User: The target is a UspA domain-containing protein from Planctomycetaceae: MSGQPSSLTVVPIDFSDNTPAVLEQALLLASSPDDIRCIHVLSNQANMSPGTLWGDVDDEKRHKAVKKYFIDHYGEFNVSQNQLEVRIGSPGFVIADYAKEIKAHLIVISSHGRHGLPRLLLGSVTERVIREAHCDVYVLRTQK

The starting nanobody, numbered sequentially, is: EVQLVESGGGLVQAGGSLRLSCVASGITLSPEETAWYRQPPGNERDWVATIHFGEPFYADSVKGRFTVSRDNAKNTLYLQMNSLEPEDTATYYCWDHDYNIWGQGTLVTVSS

Predicted starting complex, target first:
Amino acid sequence: MSGQPSSLTVVPIDFSDNTPAVLEQALLLASSPDDIRCIHVLSNQANMSPGTLWGDVDDEKRHKAVKKYFIDHYGEFNVSQNQLEVRIGSPGFVIADYAKEIKAHLIVISSHGRHGLPRLLLGSVTERVIREAHCDVYVLRTQK
Amino acid sequence: EVQLVESGGGLVQAGGSLRLSCVASGITLSPEETAWYRQPPGNERDWVATIHFGEPFYADSVKGRFTVSRDNAKNTLYLQMNSLEPEDTATYYCWDHDYNIWGQGTLVTVSS
Repeated sequence: MSGQPSSLTVVPIDFSDNTPAVLEQALLLASSPDDIRCIHVLSNQANMSPGTLWGDVDDEKRHKAVKKYFIDHYGEFNVSQNQLEVRIGSPGFVIADYAKEIKAHLIVISSHGRHGLPRLLLGSVTERVIREAHCDVYVLRTQK
Repeated sequence: EVQLVESGGGLVQAGGSLRLSCVASGITLSPEETAWYRQPPGNERDWVATIHFGEPFYADSVKGRFTVSRDNAKNTLYLQMNSLEPEDTATYYCWDHDYNIWGQGTLVTVSS
């Protein structure tokens, strides 16, 4: 009996080897799979890729590609395409802003992303999320 | 350790074809973006083609003539170049989003 979601859980998705473990942990912590809100942050082509024109022209196609890729890889985790938000920007700030916007109570994230530096305590995106988040952040330690 | 190595460049006559390869070692190629760029002699590096989460994107100047693809099992990005023109003469570079790294490049020369 739930008239409103009171424990929305944000799960940043970077499509790394860690993503399945992060999704599993979030599903264990959430009251319901329906309370999971995944987010993927695409790079702003002007800031990351030399050749920003392809990004500006094809943002809709970029978003569609990510959503299809998400379902192809993670459809088995009992989450739907409608539970994936896709945004463009700086990942740490965008993730924190999204969590605040939807009034999430928890963000579940790995200690390192795709570009892991094993000697560092935290990856740069995770560090930024911790600094900017309005809510609790559960950091799943990366096991290598 | 981490590197991208391009190959397949060479001299070809206008109208010809070449297939470029970019092999990644020390990393898995990024699903978000892996791309081909080219630098014509004396000019800036220009975008050619990208694979973004499995979807290809092309610069207008190469649409219909070039095809980008990748083989995940071989950790390799490809560029099939058909109907080559002298204006396609350039050093071709592979780029990976996750590490923001470039290969050393492979020279393509298209003669008239």

Reply: All structures and binding outcomes here are computed, not measured.

User: Is F53E worth making in the binder?

Reply: Probably not; binding is predicted to fall sharply. Phe53, in the binder's CDR2 loop, nestles among target Phe15, His40, Leu42, Ala65, Val66 and Tyr69. With glutamate, no reliable binding arrangement emerges, probably because burying a charge in this largely hydrophobic pocket is costly.

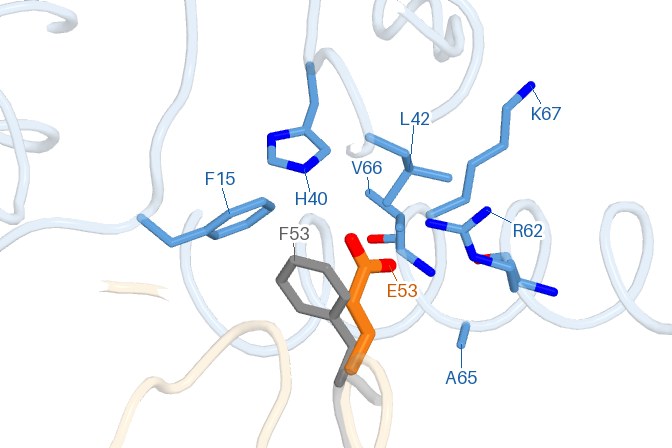
F53E overlaid on the earlier pose near target Phe15, Leu42 and Val66, with the old side chain gray, the new orange and target residues blue. Only one of the repeated predictions is pictured each time, with dashes for its possible hydrogen bonds; some don't hold up in repeat predictions, and the text doesn't count them.

User: Does E32N+E33N+Y99V bind better or worse than the starting design?

Reply: Neither; predicted binding is about equal. In CDR1, the asparagines lose the glutamates' hydrogen bonds to target Ser43 and Ser49, while CDR3's Val99 keeps the tyrosine's contact with target His115. New contacts from binder Ile27 and Thr28 to target His115 and Arg114 may compensate.

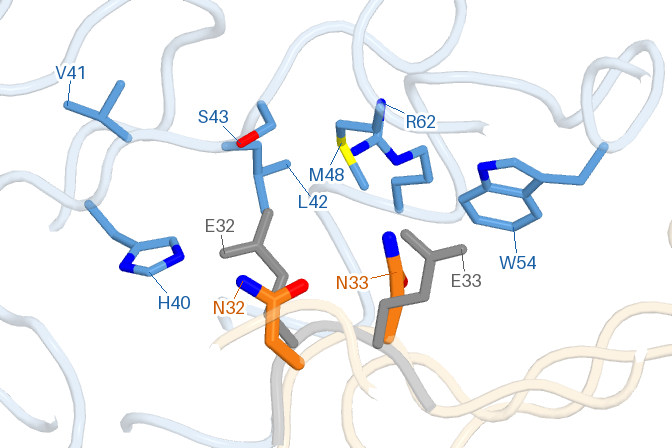
E32N and E33N with target Leu42, Ser43 and Trp54.

User: Is P31T+F53W+H97F bad news for binding?

Reply: Yes, predicted binding suffers badly. Binder Pro31 originally touches target Tyr69 and Arg114, Phe53 fills the pocket, and CDR3's His97 hydrogen-bonds to target Ser43. The variant cannot be placed reliably. Tryptophan may be too bulky for the pocket, but any of the three substitutions could be responsible.

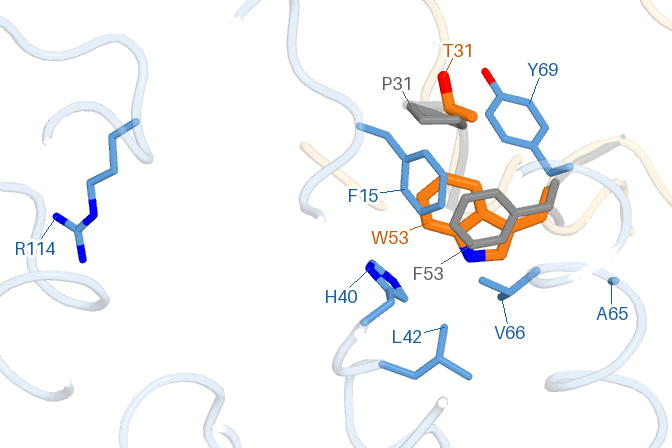
F53W and P31T with target Phe15, Tyr69 and Arg114.

User: Is it correct that S30P+E55V+D98P outperforms the starting design?

Reply: No; the predictions are on par. Binder position 30 still only grazes target Arg114, and position 55 still rests on target Ala65. Binder Asp98's salt bridge to Arg114 disappears, but binder Glu32 forms one instead, giving up its bonds to target Ser43. That exchange may cushion the loss.

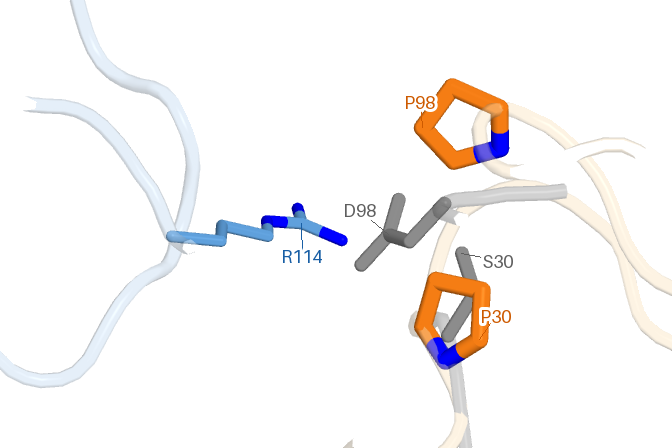
D98P and S30P with target Arg114.

User: Is P31V+H52I worth making?

Reply: Probably, yes. A gain in binding is predicted, making this the best design so far. Binder Val31 keeps proline's contacts with target Tyr69 and Arg114. In CDR2, Ile52 trades histidine's contacts with target Trp54 and Arg62, including a backbone hydrogen bond, for packing against target Val57. Binder Glu55 gains a salt bridge to target Lys68. The hydrophobic pairing may help, though neither substitution is tested alone.

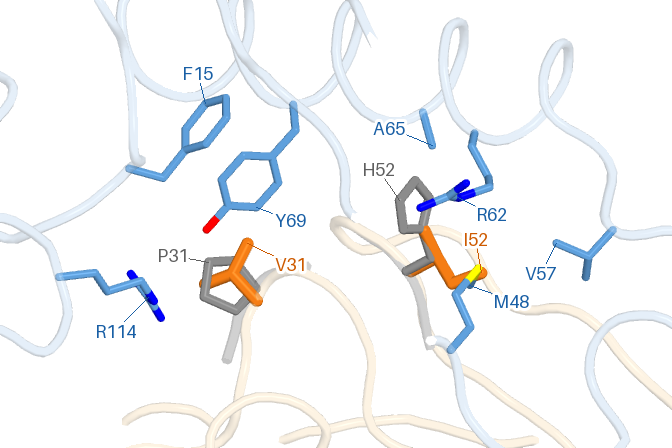
H52I and P31V with target Val57, Arg62, Tyr69 and Arg114.

User: Does adding E33D+I52V+D98Q leave binding better or worse?

Reply: Worse, by prediction. Binder Asp33 touches target Trp54 but loses glutamate's hydrogen bonds to Ser49. Binder Val52 meets target Arg62 instead of Val57, and binder Gln98 keeps target His115 without the Arg114 salt bridge. The shorter side chains may fail to reach their former partners.

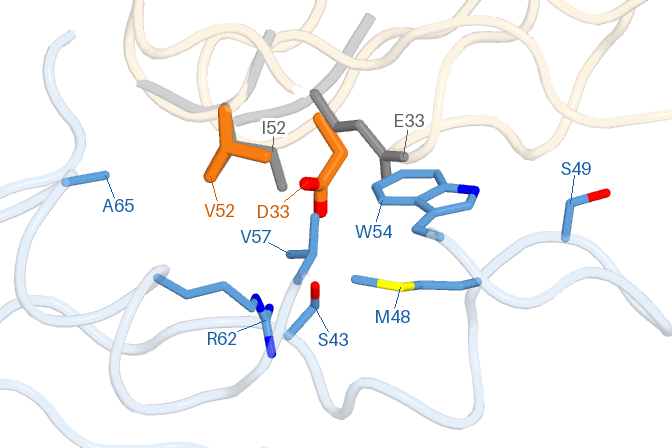
E33D and I52V with target Ser49, Trp54, Val57 and Arg62.

User: Is G54D bad news?

Reply: No, good news: predicted binding rises, and the substitution is carried forward. CDR2's Gly54 hardly reaches target Tyr69, whereas aspartate lies against it and hydrogen-bonds to target His73. Binder Glu33 and Thr50 also pick up target Thr52. These gains apparently outweigh the nearby negative charge of target Asp72.

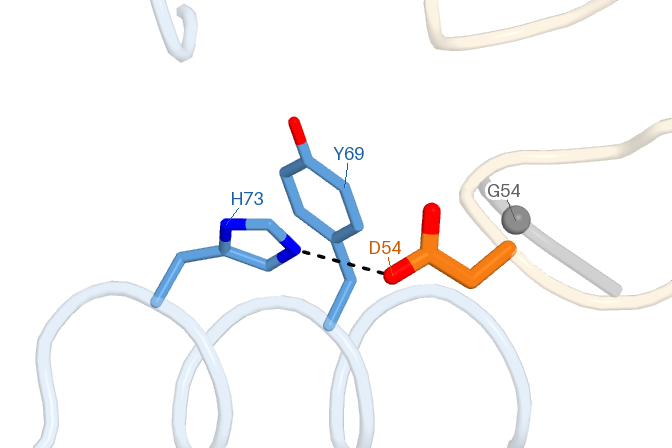
G54D with target Tyr69 and His73.

User: Does Y99P+N100R outperform the best design so far?

Reply: No; modelled binding is similar, so it is not kept. In CDR3, Pro99 gives up most of tyrosine's contact with target His115. Binder Asn100 has no steady partner, and its replacement only brushes target Met48 and Pro50. Contacts elsewhere come and go, perhaps balancing out.

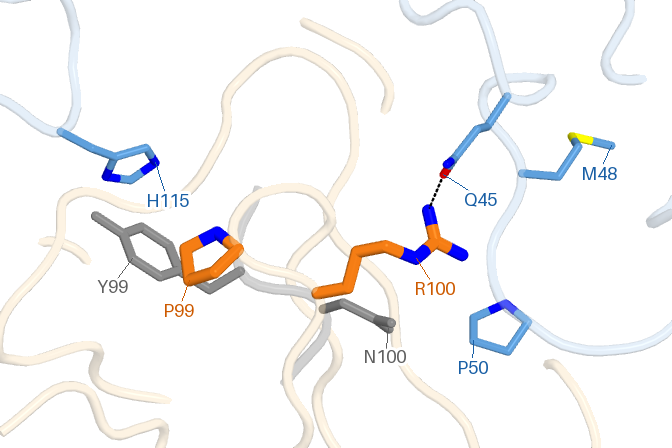
N100R and Y99P with target Met48, Pro50 and His115.

User: Would T50F+D54L be worthwhile?

Reply: Probably not; a large drop is predicted. In CDR2, Phe50 touches target Val57 but loses threonine's hydrogen bond to target Thr52. Binder Leu54 stays against target Tyr69 but cannot hydrogen-bond to His73. Lost polar contacts or the ring's bulk may outweigh any relief of charge repulsion.

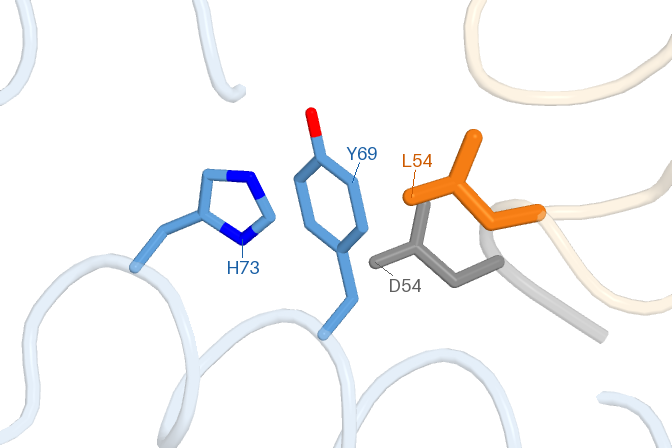
D54L with target Tyr69 and His73.

User: Is binding better or worse with L29D+F57I+W95Y?

Reply: Worse, as modelled. Binder position 29 loses its backbone hydrogen bond to target Arg114. Binder position 57 shifts from target Val57 and Lys61 to Lys61 and Arg62, and position 95 from target Ser49 to Ala46. The whole nanobody sits differently, so blame is hard to assign.

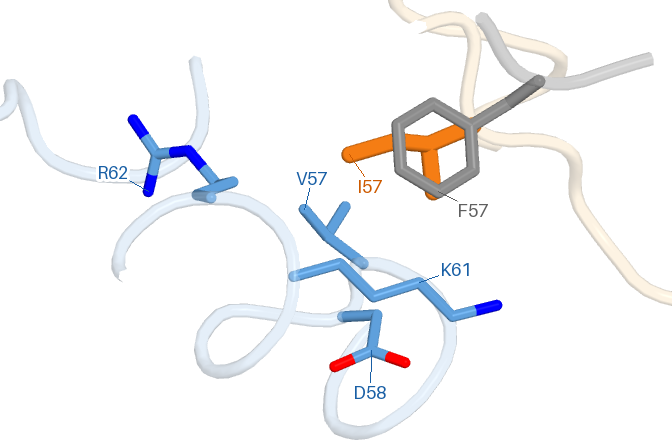
F57I with target Val57, Lys61 and Arg62.

User: Does E33G+H97G+N100R spell trouble for binding?

Reply: No, predicted binding improves, and this becomes the best design so far. The glycines remove binder Glu33's hydrogen bonds to target Ser49 and Thr52, and binder His97's to target Ser43. Binder Arg100, unlike the asparagine, bonds to the backbone of target Asn47 and Ser49, while binder Ala35 meets target Trp54. Since N100R brings no gain alongside Y99P, the glycines may make room for this fit.

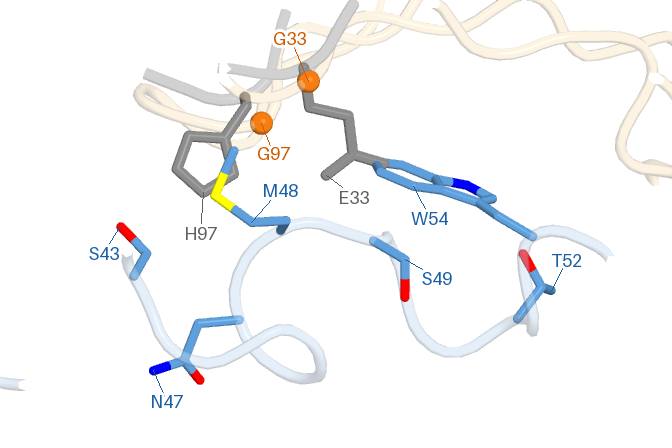
E33G and H97G with target Asn47, Met48, Ser49 and Trp54.

User: Is it fair to say F53N+F57Y outperforms that design?

Reply: No; it is predicted to underperform by far. Binder Asn53 retains target Ala65, Val66 and Tyr69 but loses Phe15, His40 and Leu42. Binder Tyr57 keeps target Val57 but loses Lys61. An underfilled pocket is a plausible cause, although F57Y may contribute.

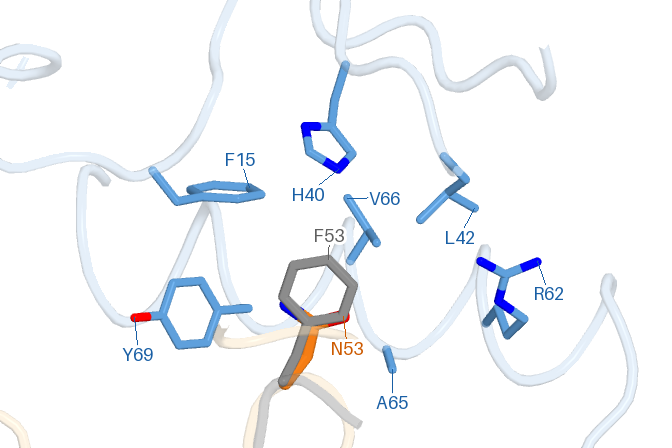
F53N with target Phe15, His40, Leu42 and Tyr69.

User: What about W95Q, is it worth it?

Reply: Probably not; binding is expected to fall. CDR3's Trp95 lies against target Ser49 and Pro50 and hydrogen-bonds to the backbone of Met48. Glutamine only skims this region, and binder Arg100 loses its bond to target Ser49. The broad ring seems to support both packing and neighboring bonds.

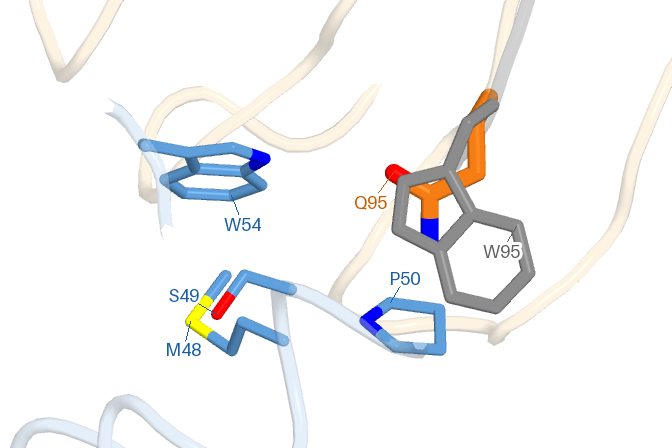
W95Q with target Met48, Ser49 and Pro50.

User: Tell me whether V31E+E32L+Y99H leaves the nanobody binding the target better or worse than the best design so far.

Reply: Far worse, by prediction. Binder position 31 swaps packing against target Arg114 for a hydrogen bond to Tyr69. Binder Leu32 loses glutamate's salt bridge to target Arg62 and bond to the Ser43 backbone. Binder His99 touches target His115 without tyrosine's hydrogen bond. Earlier variants tolerate changes at 32 and 99, so the new charge at 31 may matter, or Glu32 may now count for more.

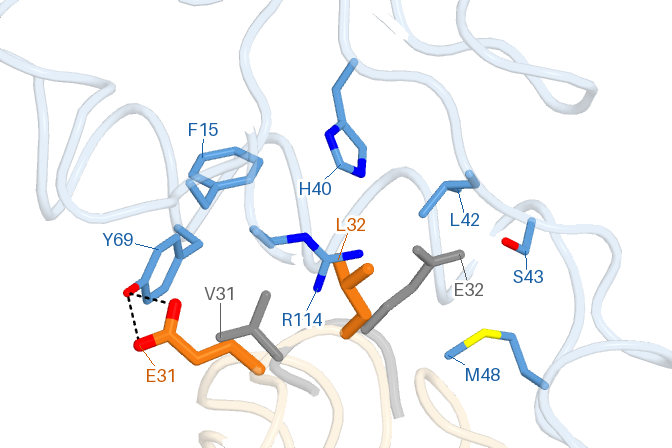
E32L and V31E with target Ser43, Tyr69 and Arg114.

User: Is D98E bad news for binding?

Reply: No, the prediction is neutral, and binder Asp98 stays. Glutamate preserves the packing and hydrogen bond with target His115 and adds a salt bridge to target Arg114, while binder Tyr37 loses its bond to target Thr52. An extra salt bridge need not bring a net gain.

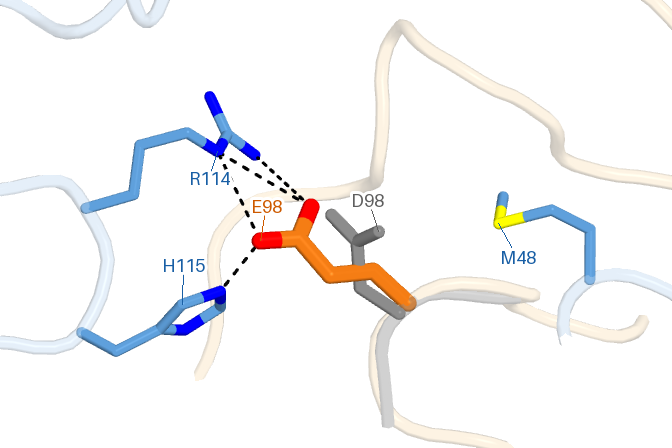
D98E with target Arg114 and His115.

User: Does G33E+T34V+F57Y outperform the best design so far?

Reply: No; predicted binding is much weaker. Binder Glu33 regains hydrogen bonds to target Ser49 and Thr52, but binder Ala35 and Tyr37 lose their packing against target Trp54 and Pro50. Binder position 34 has no steady contact either way, and Tyr57 again loses target Lys61. Glutamate may crowd the fit that glycine allows, though its effect is not isolated.

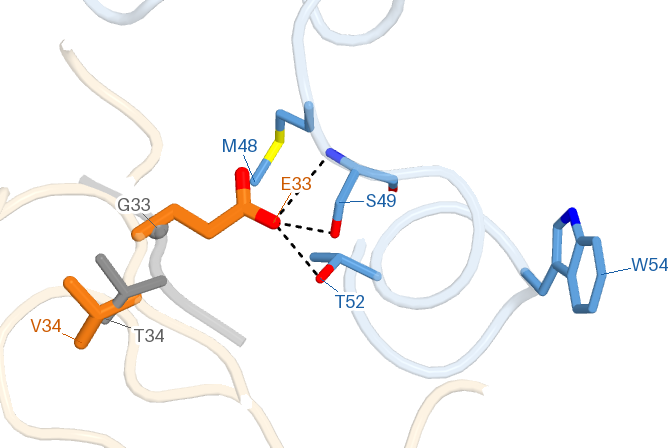
G33E and T34V with target Met48, Ser49, Thr52 and Trp54.

User: Which design is best overall, and what does this target want?

Reply: The best carries P31V+E33G+H52I+G54D+H97G+N100R and is predicted to bind far better than the start: EVQLVESGGGLVQAGGSLRLSCVASGITLSVEGTAWYRQPPGNERDWVATIIFDEPFYADSVKGRFTVSRDNAKNTLYLQMNSLEPEDTATYYCWDGDYRIWGQGTLVTVSS

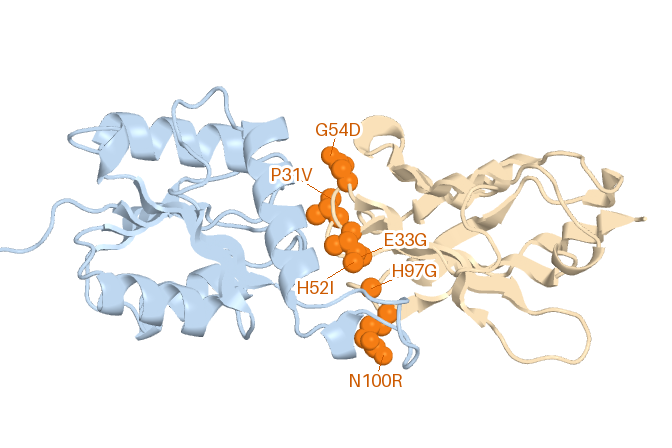
The final complex, with the target pale blue, the binder pale orange and side chains that differ from the start as orange spheres.

The predictions favor phenylalanine at binder position 53, filling the target pocket around Phe15, Leu42 and Tyr69, and tryptophan at binder position 95, against target Ser49 and Pro50. They also prefer aspartate to glycine at binder position 54, beside target Tyr69. Single substitutions support all three.

Combined substitutions suggest hydrophobic binder Ile52 and Phe57 against target Val57, acidic binder Glu32 near target Arg62, and binder glycines at 33 and 97 with Arg100 reaching the target backbone. Framework Tyr37 and Trp47 also contact target Trp54, while binder positions 98 and 99 are more forgiving.

The predictions argue against a charged or polar residue at binder position 53, a smaller side chain at 95, or bulky hydrophobic residues at 50 and 54 together. They also caution against adding hydrogen bonds at the expense of surrounding packing.